Student: The target is the SF3 helicase domain of initiator protein NS1 from murine minute virus: NYVKVCHAICCVLNRQGGKRNTVLFHGPASTGKSIIAQAIAQAVGNVGCYNAANVNFPFNDCTNKNLIWVEEAGNFGQQVNQFKAICSGQTIRIDQKGKGSKQIEPTPVIMTTNENITVVRIGCEERPEHTQPIRDRMLNIHLTHTLPGDFGLVDK

The starting nanobody is: EVQLLESGGGEVQPGGSLRLSCAASGFEIDQGKASWYRQAPGKQREWVSTIFQLVLELYAESVKGRFTISRDNAKNTLYLQMSSLRAEDTAVYYCATPRGGKSNPYLRLARYWGQGTLVTVKP

Co-folded model of the target and the binder:
Amino acid sequence: NYVKVCHAICCVLNRQGGKRNTVLFHGPASTGKSIIAQAIAQAVGNVGCYNAANVNFPFNDCTNKNLIWVEEAGNFGQQVNQFKAICSGQTIRIDQKGKGSKQIEPTPVIMTTNENITVVRIGCEERPEHTQPIRDRMLNIHLTHTLPGDFGLVDK
Amino acid sequence: EVQLLESGGGEVQPGGSLRLSCAASGFEIDQGKASWYRQAPGKQREWVSTIFQLVLELYAESVKGRFTISRDNAKNTLYLQMSSLRAEDTAVYYCATPRGGKSNPYLRLARYWGQGTLVTVKP
């Protein structure tokens, strides 16, 4: 029932989901999950991107934003506690070398993934204690191969 | 299967320009984020720029205003347009994607790299 799914997404994005502060779009790369997620992010505006490539400051673009965008989420690794805090809508401090700390205010999160991100690894060790806490923070939207036209109807 | 092939490096005078290319095969370059990194002799590899599906580009502070990241989906190619080059930009440049690398059975996100292309900015 797409009406219920749209309502649930809106509740999360308006921060009415409590601990569930994250909408996760899960599916293969070809399922259109990025199109749907992008349309929602564009409608919200003022989007901050998590950037794993910036190893020292991956959340640097995520302060003072309406939405945090996590593209192609994978193993959270050593950042798992930061992700758990952000995905549950907590305020988190981010320190910078030679500058004062930055603070990420409670901000809804959209993630896209084609992996099971509840399996967290640090080095060679699986850390199963994070599996249920990650699930608790997320509204998981599984997408199959669908036509983009279905997404256009969801906006209402 | 997944391959990334960088090209376009070379020698250039200060203030000059180069365009680096990264031809991707085995996956579609526009289905996720893609990044450029560089490694100067004797230094650790550092992030340069990332382009996201959400039509947003981020740049390291040292290259803002001088470098532009882009991609051409028809050619399945990522670009880095570099201008106003300085001696400190001398490095081997790599493109990278989180997709297509081998990962362990727990679906850990892998980073796949190209072979690199050398950019030398002569003093």

Tutor: Every structure and binding effect discussed here is a computed prediction, not a measurement.

Student: With each chain numbered sequentially, what happens when the binder changes Gln53 to Val, Leu58 to Asn and Ser103 to Gln?

Tutor: This candidate is expected to be a stronger binder and becomes the current lead. In CDR2, Val53 gives up glutamine's hydrogen bond to target Ser34, keeps the packing and backbone hydrogen bond with target Glu71, and adds packing against target Gln38. Asn58 hydrogen-bonds to target Asn51, where leucine rests against Asn51 and Asp61, so an amide may suit this polar patch better. Residue 103, in CDR3, has no lasting contact either way. The binder shifts, bringing its Glu61 against target Lys97, and no single substitution can take the credit.

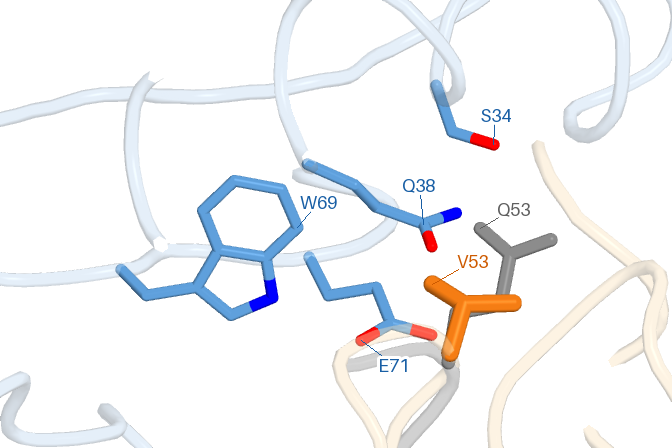
Gln53 to Val, with the old side chain gray, the new one orange, and target Ser34, Gln38, Trp69 and Glu71 blue. The close-ups each come from a single predicted structure, whose polar contacts are dashed; only those that persist from model to model count as bonds in the text.

Student: What about Gly32 to Ser, Lys102 to His and Tyr106 to Pro?

Tutor: Together they are predicted to be very harmful. In the current lead, Gly32 in CDR1 only grazes target Glu71 and Glu72, and the two CDR3 residues have no stable partner. The candidate cannot be placed reliably on the target, which those sparse contacts do not explain.

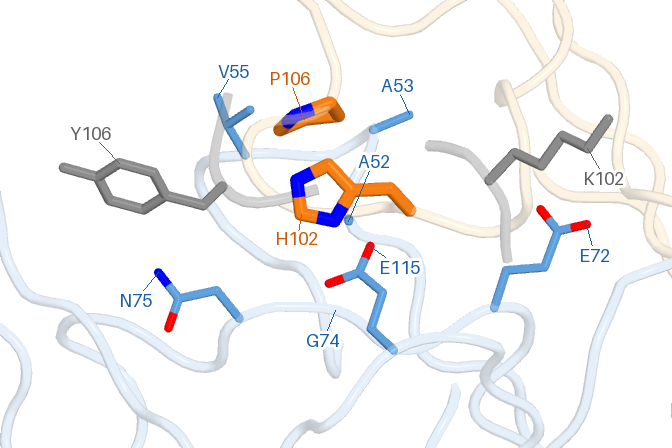
Tyr106 to Pro and Lys102 to His, with the old binder overlaid on the new pose, near target Ala53, Glu72 and Asn75.

Student: And Lys33 to Asn, Asn58 to Leu and Gln103 to Lys?

Tutor: A much weaker binder is expected, with no dependable pose. In the current lead, Lys33 in CDR1 forms hydrogen bonds with target Glu71, and Asn58 bonds to target Asn51. Shortening one side chain and making the other nonpolar could undo those links, though the effects cannot be separated.

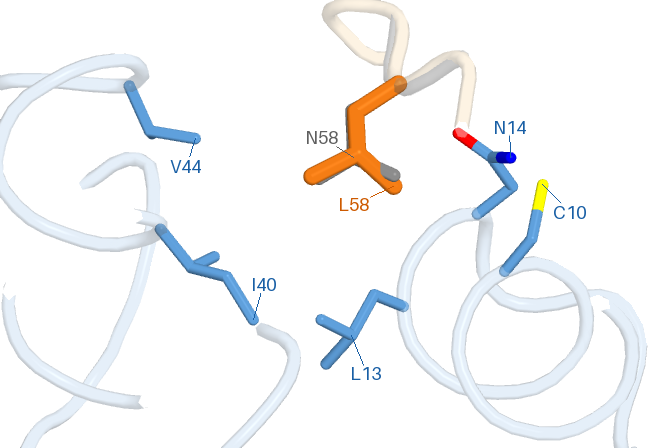
Asn58 to Leu, with the old binder overlaid on the new pose, near target Cys10, Leu13 and Ile40.

Student: How does Tyr106 to Pro do alone?

Tutor: It is predicted to be harmful, so tyrosine stays. Proline lies against target Phe76 and Gln79, whereas tyrosine has no consistent contact. However, binder Glu61 leaves target Lys97, and binder Lys102 approaches target Arg121, another positive charge. Proline may bend CDR3 in a way that costs more than its packing returns.

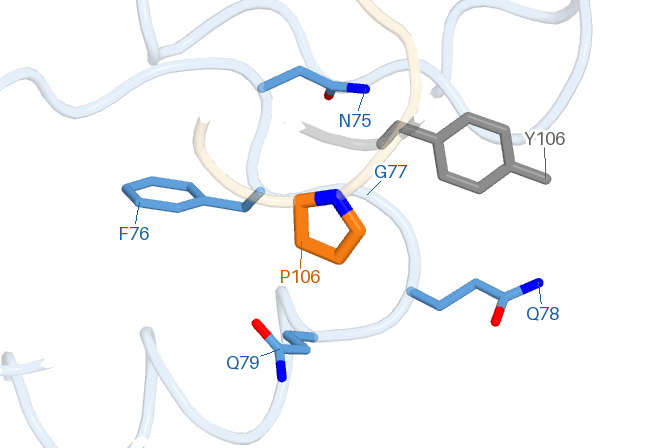
Tyr106 to Pro, with the old binder overlaid on the new pose, near target Phe76 and Gln79.

Student: What does Leu109 to Tyr do?

Tutor: It is predicted to be harmless but no improvement, and is not kept. This CDR3 leucine touches target Ala52, and tyrosine loses that contact. Gains elsewhere may compensate, including a hydrogen bond from binder Arg108 to target Asn75.

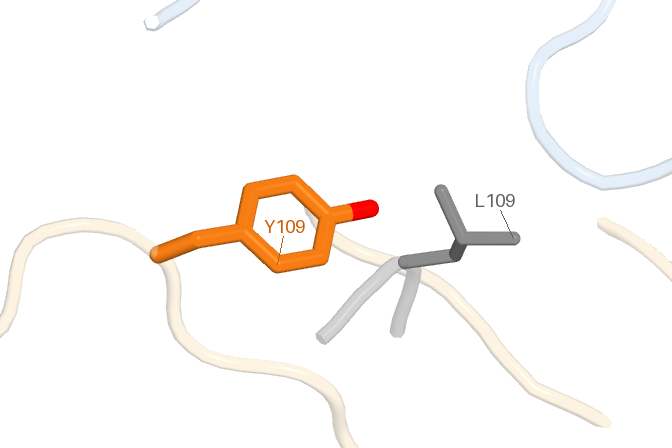
Leu109 to Tyr, with the old binder overlaid on the new pose and no target residue close enough to draw.

Student: Suppose the substitutions are Gly32 to Lys, Phe52 to Ala and Asn104 to Ser.

Tutor: That candidate is expected to be a far weaker binder, and its placement is uncertain. Phe52 in CDR2 normally covers target Cys49, Asn51 and Glu71, a surface that alanine's methyl group could hardly span. Losing the ring is a plausible cause, but the other substitutions may contribute.

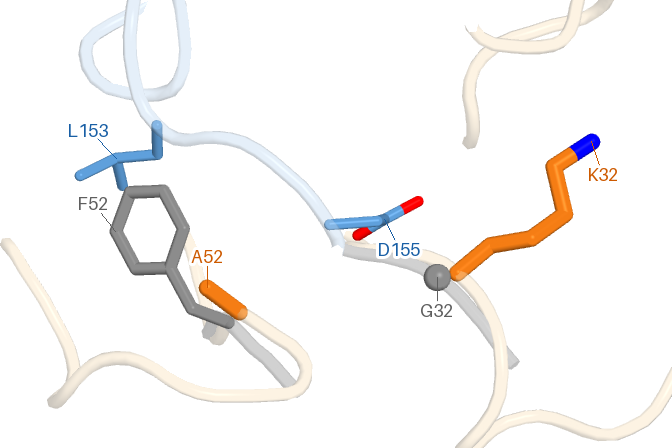
Phe52 to Ala and Gly32 to Lys, with the old binder overlaid on the new pose, near target Leu153 and Asp155.

Student: What about Gly32 to Lys with Val53 to His and Tyr106 to Thr?

Tutor: The combination is predicted to be very harmful. In the current lead, Val53 fits against target Gln38 and Glu71, with Gly32 also near Glu71. Larger side chains at both positions might crowd this area, but there is no trustworthy pose to confirm it.

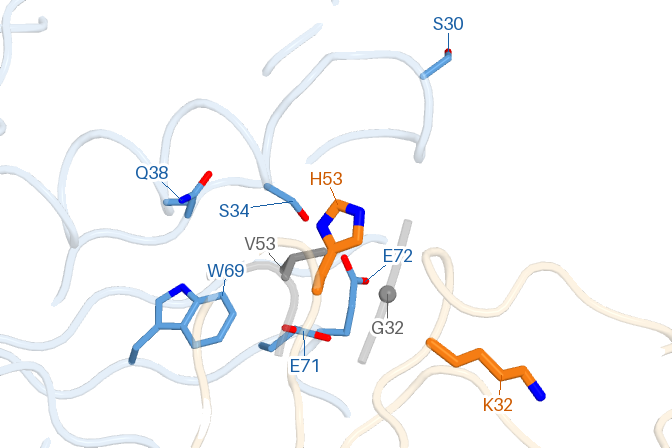
Val53 to His and Gly32 to Lys, near target Gln38, Glu71 and Glu72.

Student: How do Gly32 to Ser, Pro98 to Gly and Pro105 to His fare?

Tutor: They are predicted to be helpful, and all three enter the current lead. Ser32 brushes target Glu71 and Glu72 just as glycine does. In CDR3, Gly98 loses proline's faint touch on Glu72, and residue 105 remains without a steady partner. The gain appears at binder Lys33, which forms a salt bridge with target Glu72. Removing the prolines may let the loop settle more comfortably, though no substitution is isolated here.

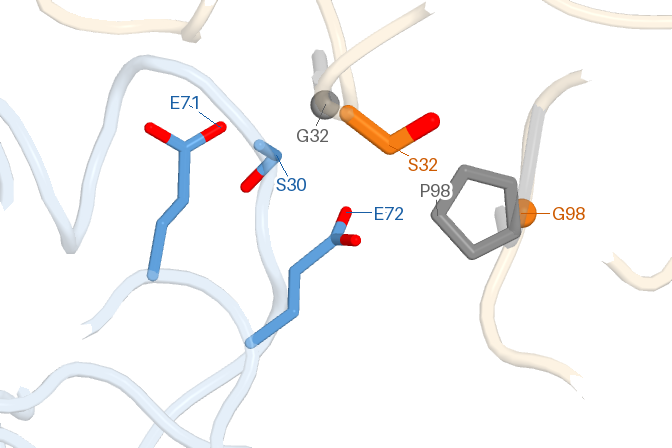
Gly32 to Ser and Pro98 to Gly, near target Ser30, Glu71 and Glu72.

Student: And Gln103 to Ser?

Tutor: A slightly stronger binder is expected, and it becomes the current lead. Glutamine skims target Arg121, while serine, the starting residue, makes no persistent contact. The salt bridge from binder Lys33 to target Glu72 disappears, so the contacts do not account for the small gain. The result does suggest that the first candidate owes its advantage to its CDR2 substitutions.

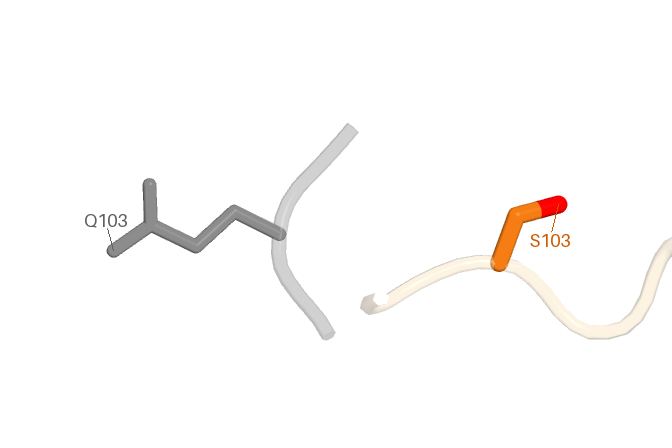
Gln103 to Ser, with the old binder overlaid on the new pose and no target residue close enough to draw.

Student: What comes of Gly98 to Leu?

Tutor: It is predicted to be harmful, so glycine stays. Either residue scarcely reaches target Glu72. With leucine the binder shifts and even gains packing, including its Val53 against target Trp69. The contacts give no clear reason, but the base of CDR3 may benefit from glycine's small size or flexibility.

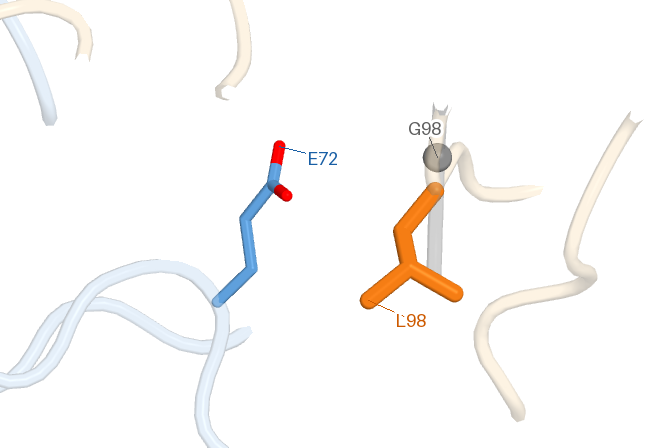
Gly98 to Leu, beside target Glu72.

Student: And next door, Arg99 to Pro?

Tutor: That is predicted to be harmless, without displacing the current lead. Arginine only skirts target residues 72 to 75 and Glu115, and proline is similarly loose against Glu72 and Asn114. As the pose moves, binder Lys33 trades packing on target Glu71 for a salt bridge with Glu72. The arginine's charge seems dispensable despite its acidic neighbours.

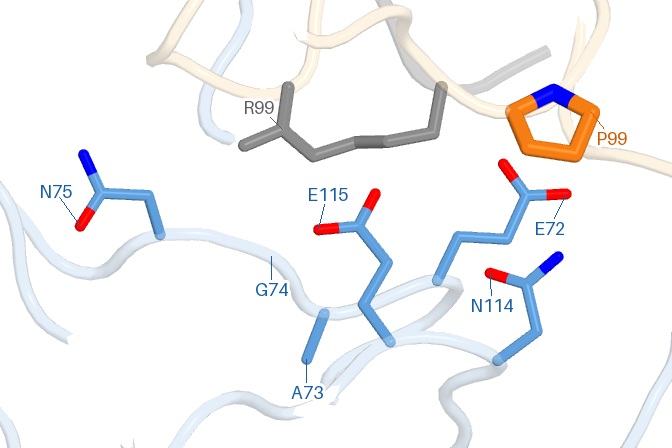
Arg99 to Pro, near target Glu72, Asn75, Asn114 and Glu115.

Student: What happens with Leu54 to Asp?

Tutor: This is expected to be a much weaker binder, with no reliable placement. Leu54 in CDR2 nestles against Gln38 and Ala41 on a target helix and Trp69 on a target strand. Aspartate is shorter and charged, so it probably loses that packing and is costly to bury in a largely nonpolar site.

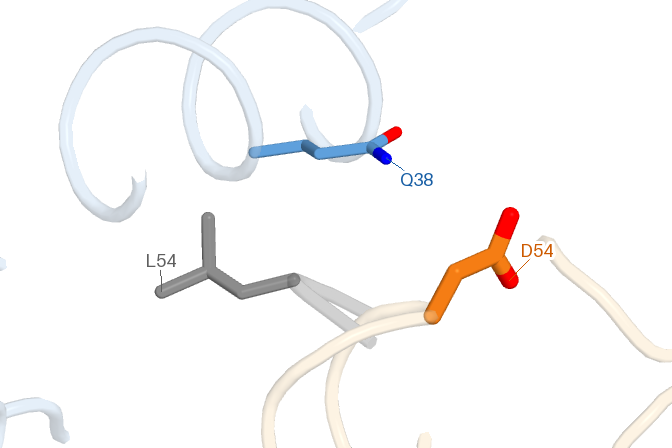
Leu54 to Asp, with the old binder overlaid on the new pose, near target Gln38.

Student: What about Leu54 to Arg, along with Arg99 to Lys and Asn104 to Thr?

Tutor: These are predicted to be very harmful. In a shifted pose, Arg54 keeps target Gln38 but loses Ala41 and Trp69, and binder Val53 comes away from Gln38. Lys99 loses arginine's faint contacts, and residue 104 stays marginal. Taken with the aspartate result, this suggests that position 54 suits neither charge, although arginine is not tested alone.

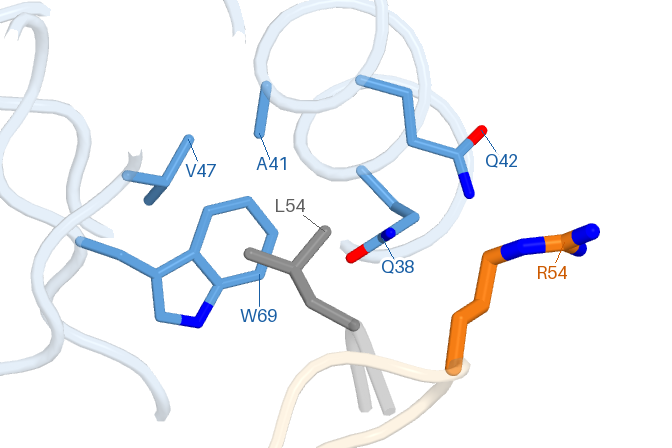
Leu54 to Arg, near target Gln38, Ala41 and Trp69.

Student: How about Lys33 to Arg, Lys102 to Asp and Asn104 to Tyr?

Tutor: The set is predicted to be harmless overall, and the current lead stands. Arg33 preserves lysine's hydrogen bonds with target Glu71 and adds a salt bridge to Glu72. Tyr104 hydrogen-bonds to target Tyr50 and Gln79, where asparagine only grazes Asn75 and Phe76. But Asp102 swaps one like-charge neighbour, target Arg121, for another, Glu115, and binder Val53 loses target Gln38. Gains and losses may cancel.

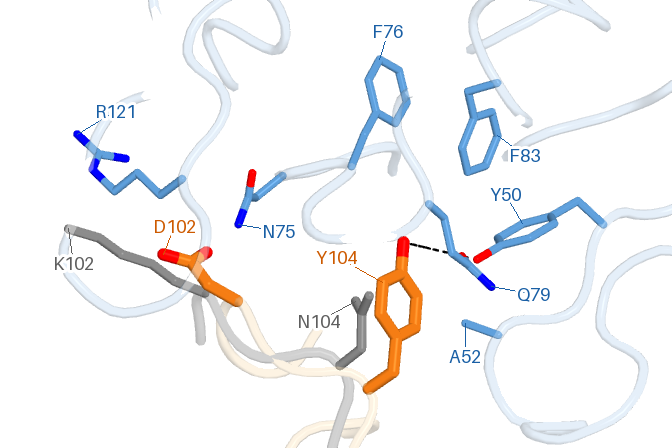
Asn104 to Tyr and Lys102 to Asp, near target Tyr50, Asn75, Gln79 and Arg121.

Student: What do Lys33 to Asn, Thr50 to His and Leu54 to Ile give?

Tutor: They give what is expected to be a far weaker binder, lacking a credible pose. Each alters an interface residue: Lys33 bonds to target Glu71, Thr50 in CDR2 bonds to target Asn51, and Leu54 sits by target Ala41 and Trp69. Histidine may be too bulky and isoleucine differently shaped, but the blame cannot be assigned.

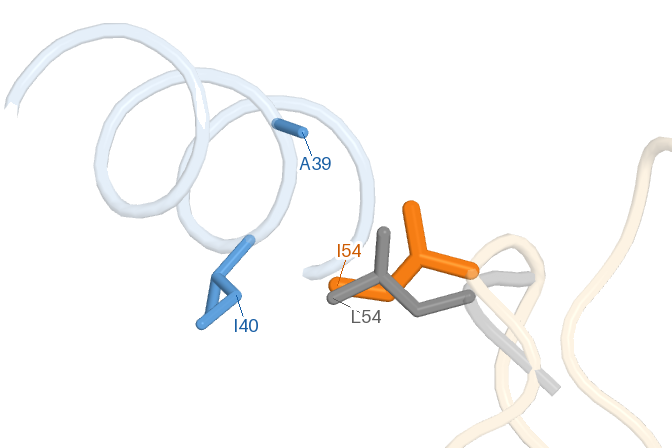
Leu54 to Ile, with the old binder overlaid on the new pose, near target Ala39 and Ile40.

Student: And Lys33 to Asn with Phe52 to Tyr and Val53 to Pro?

Tutor: This too is predicted to be very harmful, leaving the pose unresolved. Proline has no backbone NH and restricts the chain, which could disrupt the backbone bond from binder residue 53 to target Glu71. Tyrosine adds a hydroxyl to a ring already packed against the target. Every candidate with Asn33 fares badly, but always alongside other substitutions.

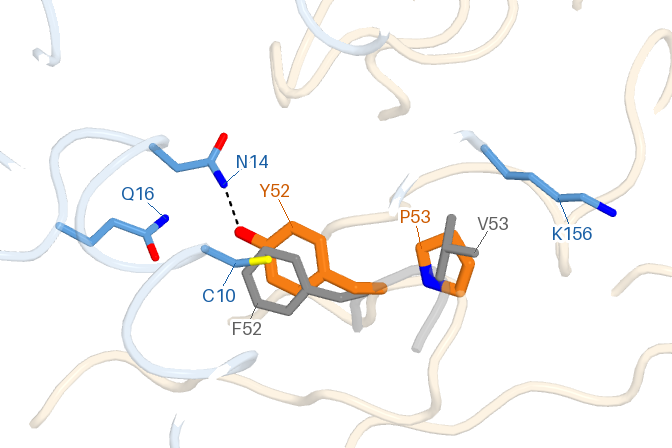
Phe52 to Tyr and Val53 to Pro, with the old binder overlaid on the new pose, near target Cys10, Asn14 and Gln16.

Student: What does Val53 to His do by itself?

Tutor: A much weaker binder is expected. Histidine keeps the backbone bond to target Glu71 and adds another hydrogen bond to it, but loses valine's packing against Gln38. The binder moves, its Lys33 losing packing and a backbone bond with target Glu71, and its Leu54 leaving target Ala41. The ring seems to win its own bond at its neighbours' expense.

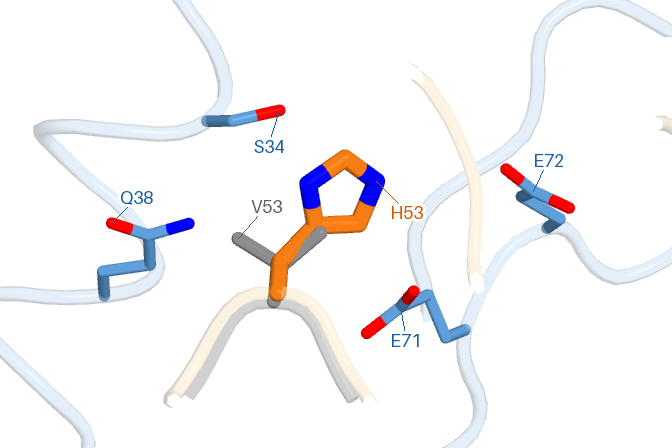
Val53 to His, near target Ser34, Gln38, Glu71 and Glu72.

Student: And Val53 to Arg?

Tutor: It is predicted to be harmful, though less so than histidine. Arginine lies against target Ser34 and Glu71, with backbone hydrogen bonds to Gln38 and Glu71, but forms no salt bridge. The pose shifts, valine's packing on Gln38 is gone, and binder Lys33 no longer rests against Glu71. A flexible chain may be easier to accommodate than a ring, yet compact valine appears to fit better.

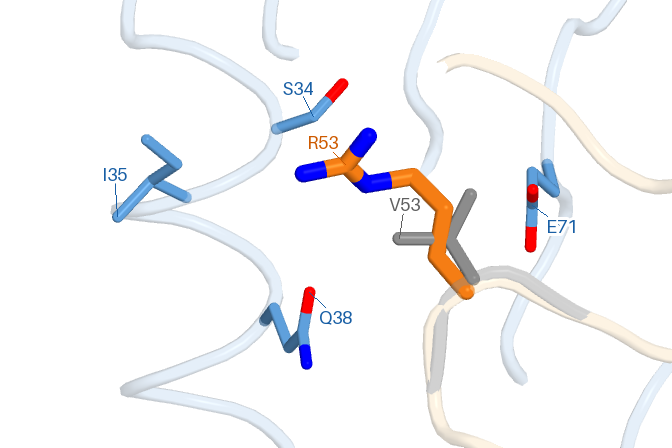
Val53 to Arg, near target Ser34, Ile35, Gln38 and Glu71.

Student: Which candidate is best overall?

Tutor: It is the current lead, carrying Gly32 to Ser, Gln53 to Val, Leu58 to Asn, Pro98 to Gly and Pro105 to His. It is expected to be a much stronger binder than the start, with moderate confidence in its modelled interface. Its sequence is: EVQLLESGGGEVQPGGSLRLSCAASGFEIDQSKASWYRQAPGKQREWVSTIFVLVLENYAESVKGRFTISRDNAKNTLYLQMSSLRAEDTAVYYCATGRGGKSNHYLRLARYWGQGTLVTVKP

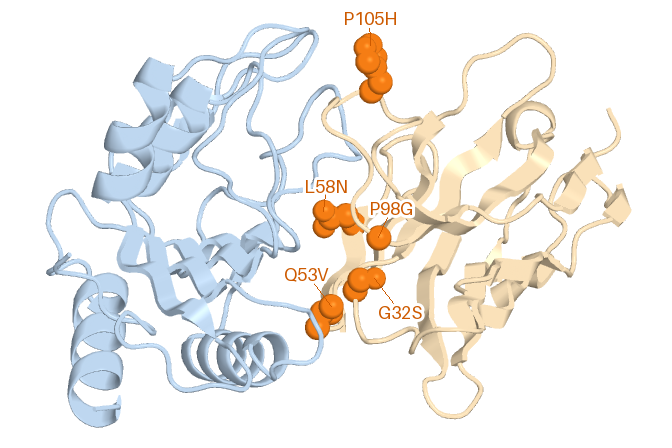
The final complex, with the target pale blue, the binder pale orange and side chains that differ from the start as orange spheres.

Student: So what does this target want from a binder?

Tutor: The predictions favor an interface carried mainly by CDR2. Its nonpolar core has an aromatic Phe52 over target Cys49, Asn51 and Glu71, a compact Val53 against target Gln38 and Glu71, Leu54 against target Ala41 and Trp69, and Leu56 on target Val47 and Cys49. Around it, the small polar Thr50 and Asn58 bond to target Asn51, with Asn58 also reaching Asp61. Framework Trp47 covers target Ala53 and Asn54, and a long, positive residue at binder position 33, lysine or possibly arginine, holds target Glu71.

CDR3 touches lightly and tolerates the single substitutions at 99 and 109, but the predictions prefer glycine to leucine at 98 and tyrosine to proline at 106. They argue against charge at 54 and bulky side chains at 53 and, less certainly, against shortening Lys33 or removing the Phe52 ring. Above all, they favor preserving the CDR2 fit and the hold on target Glu71 over collecting extra contacts.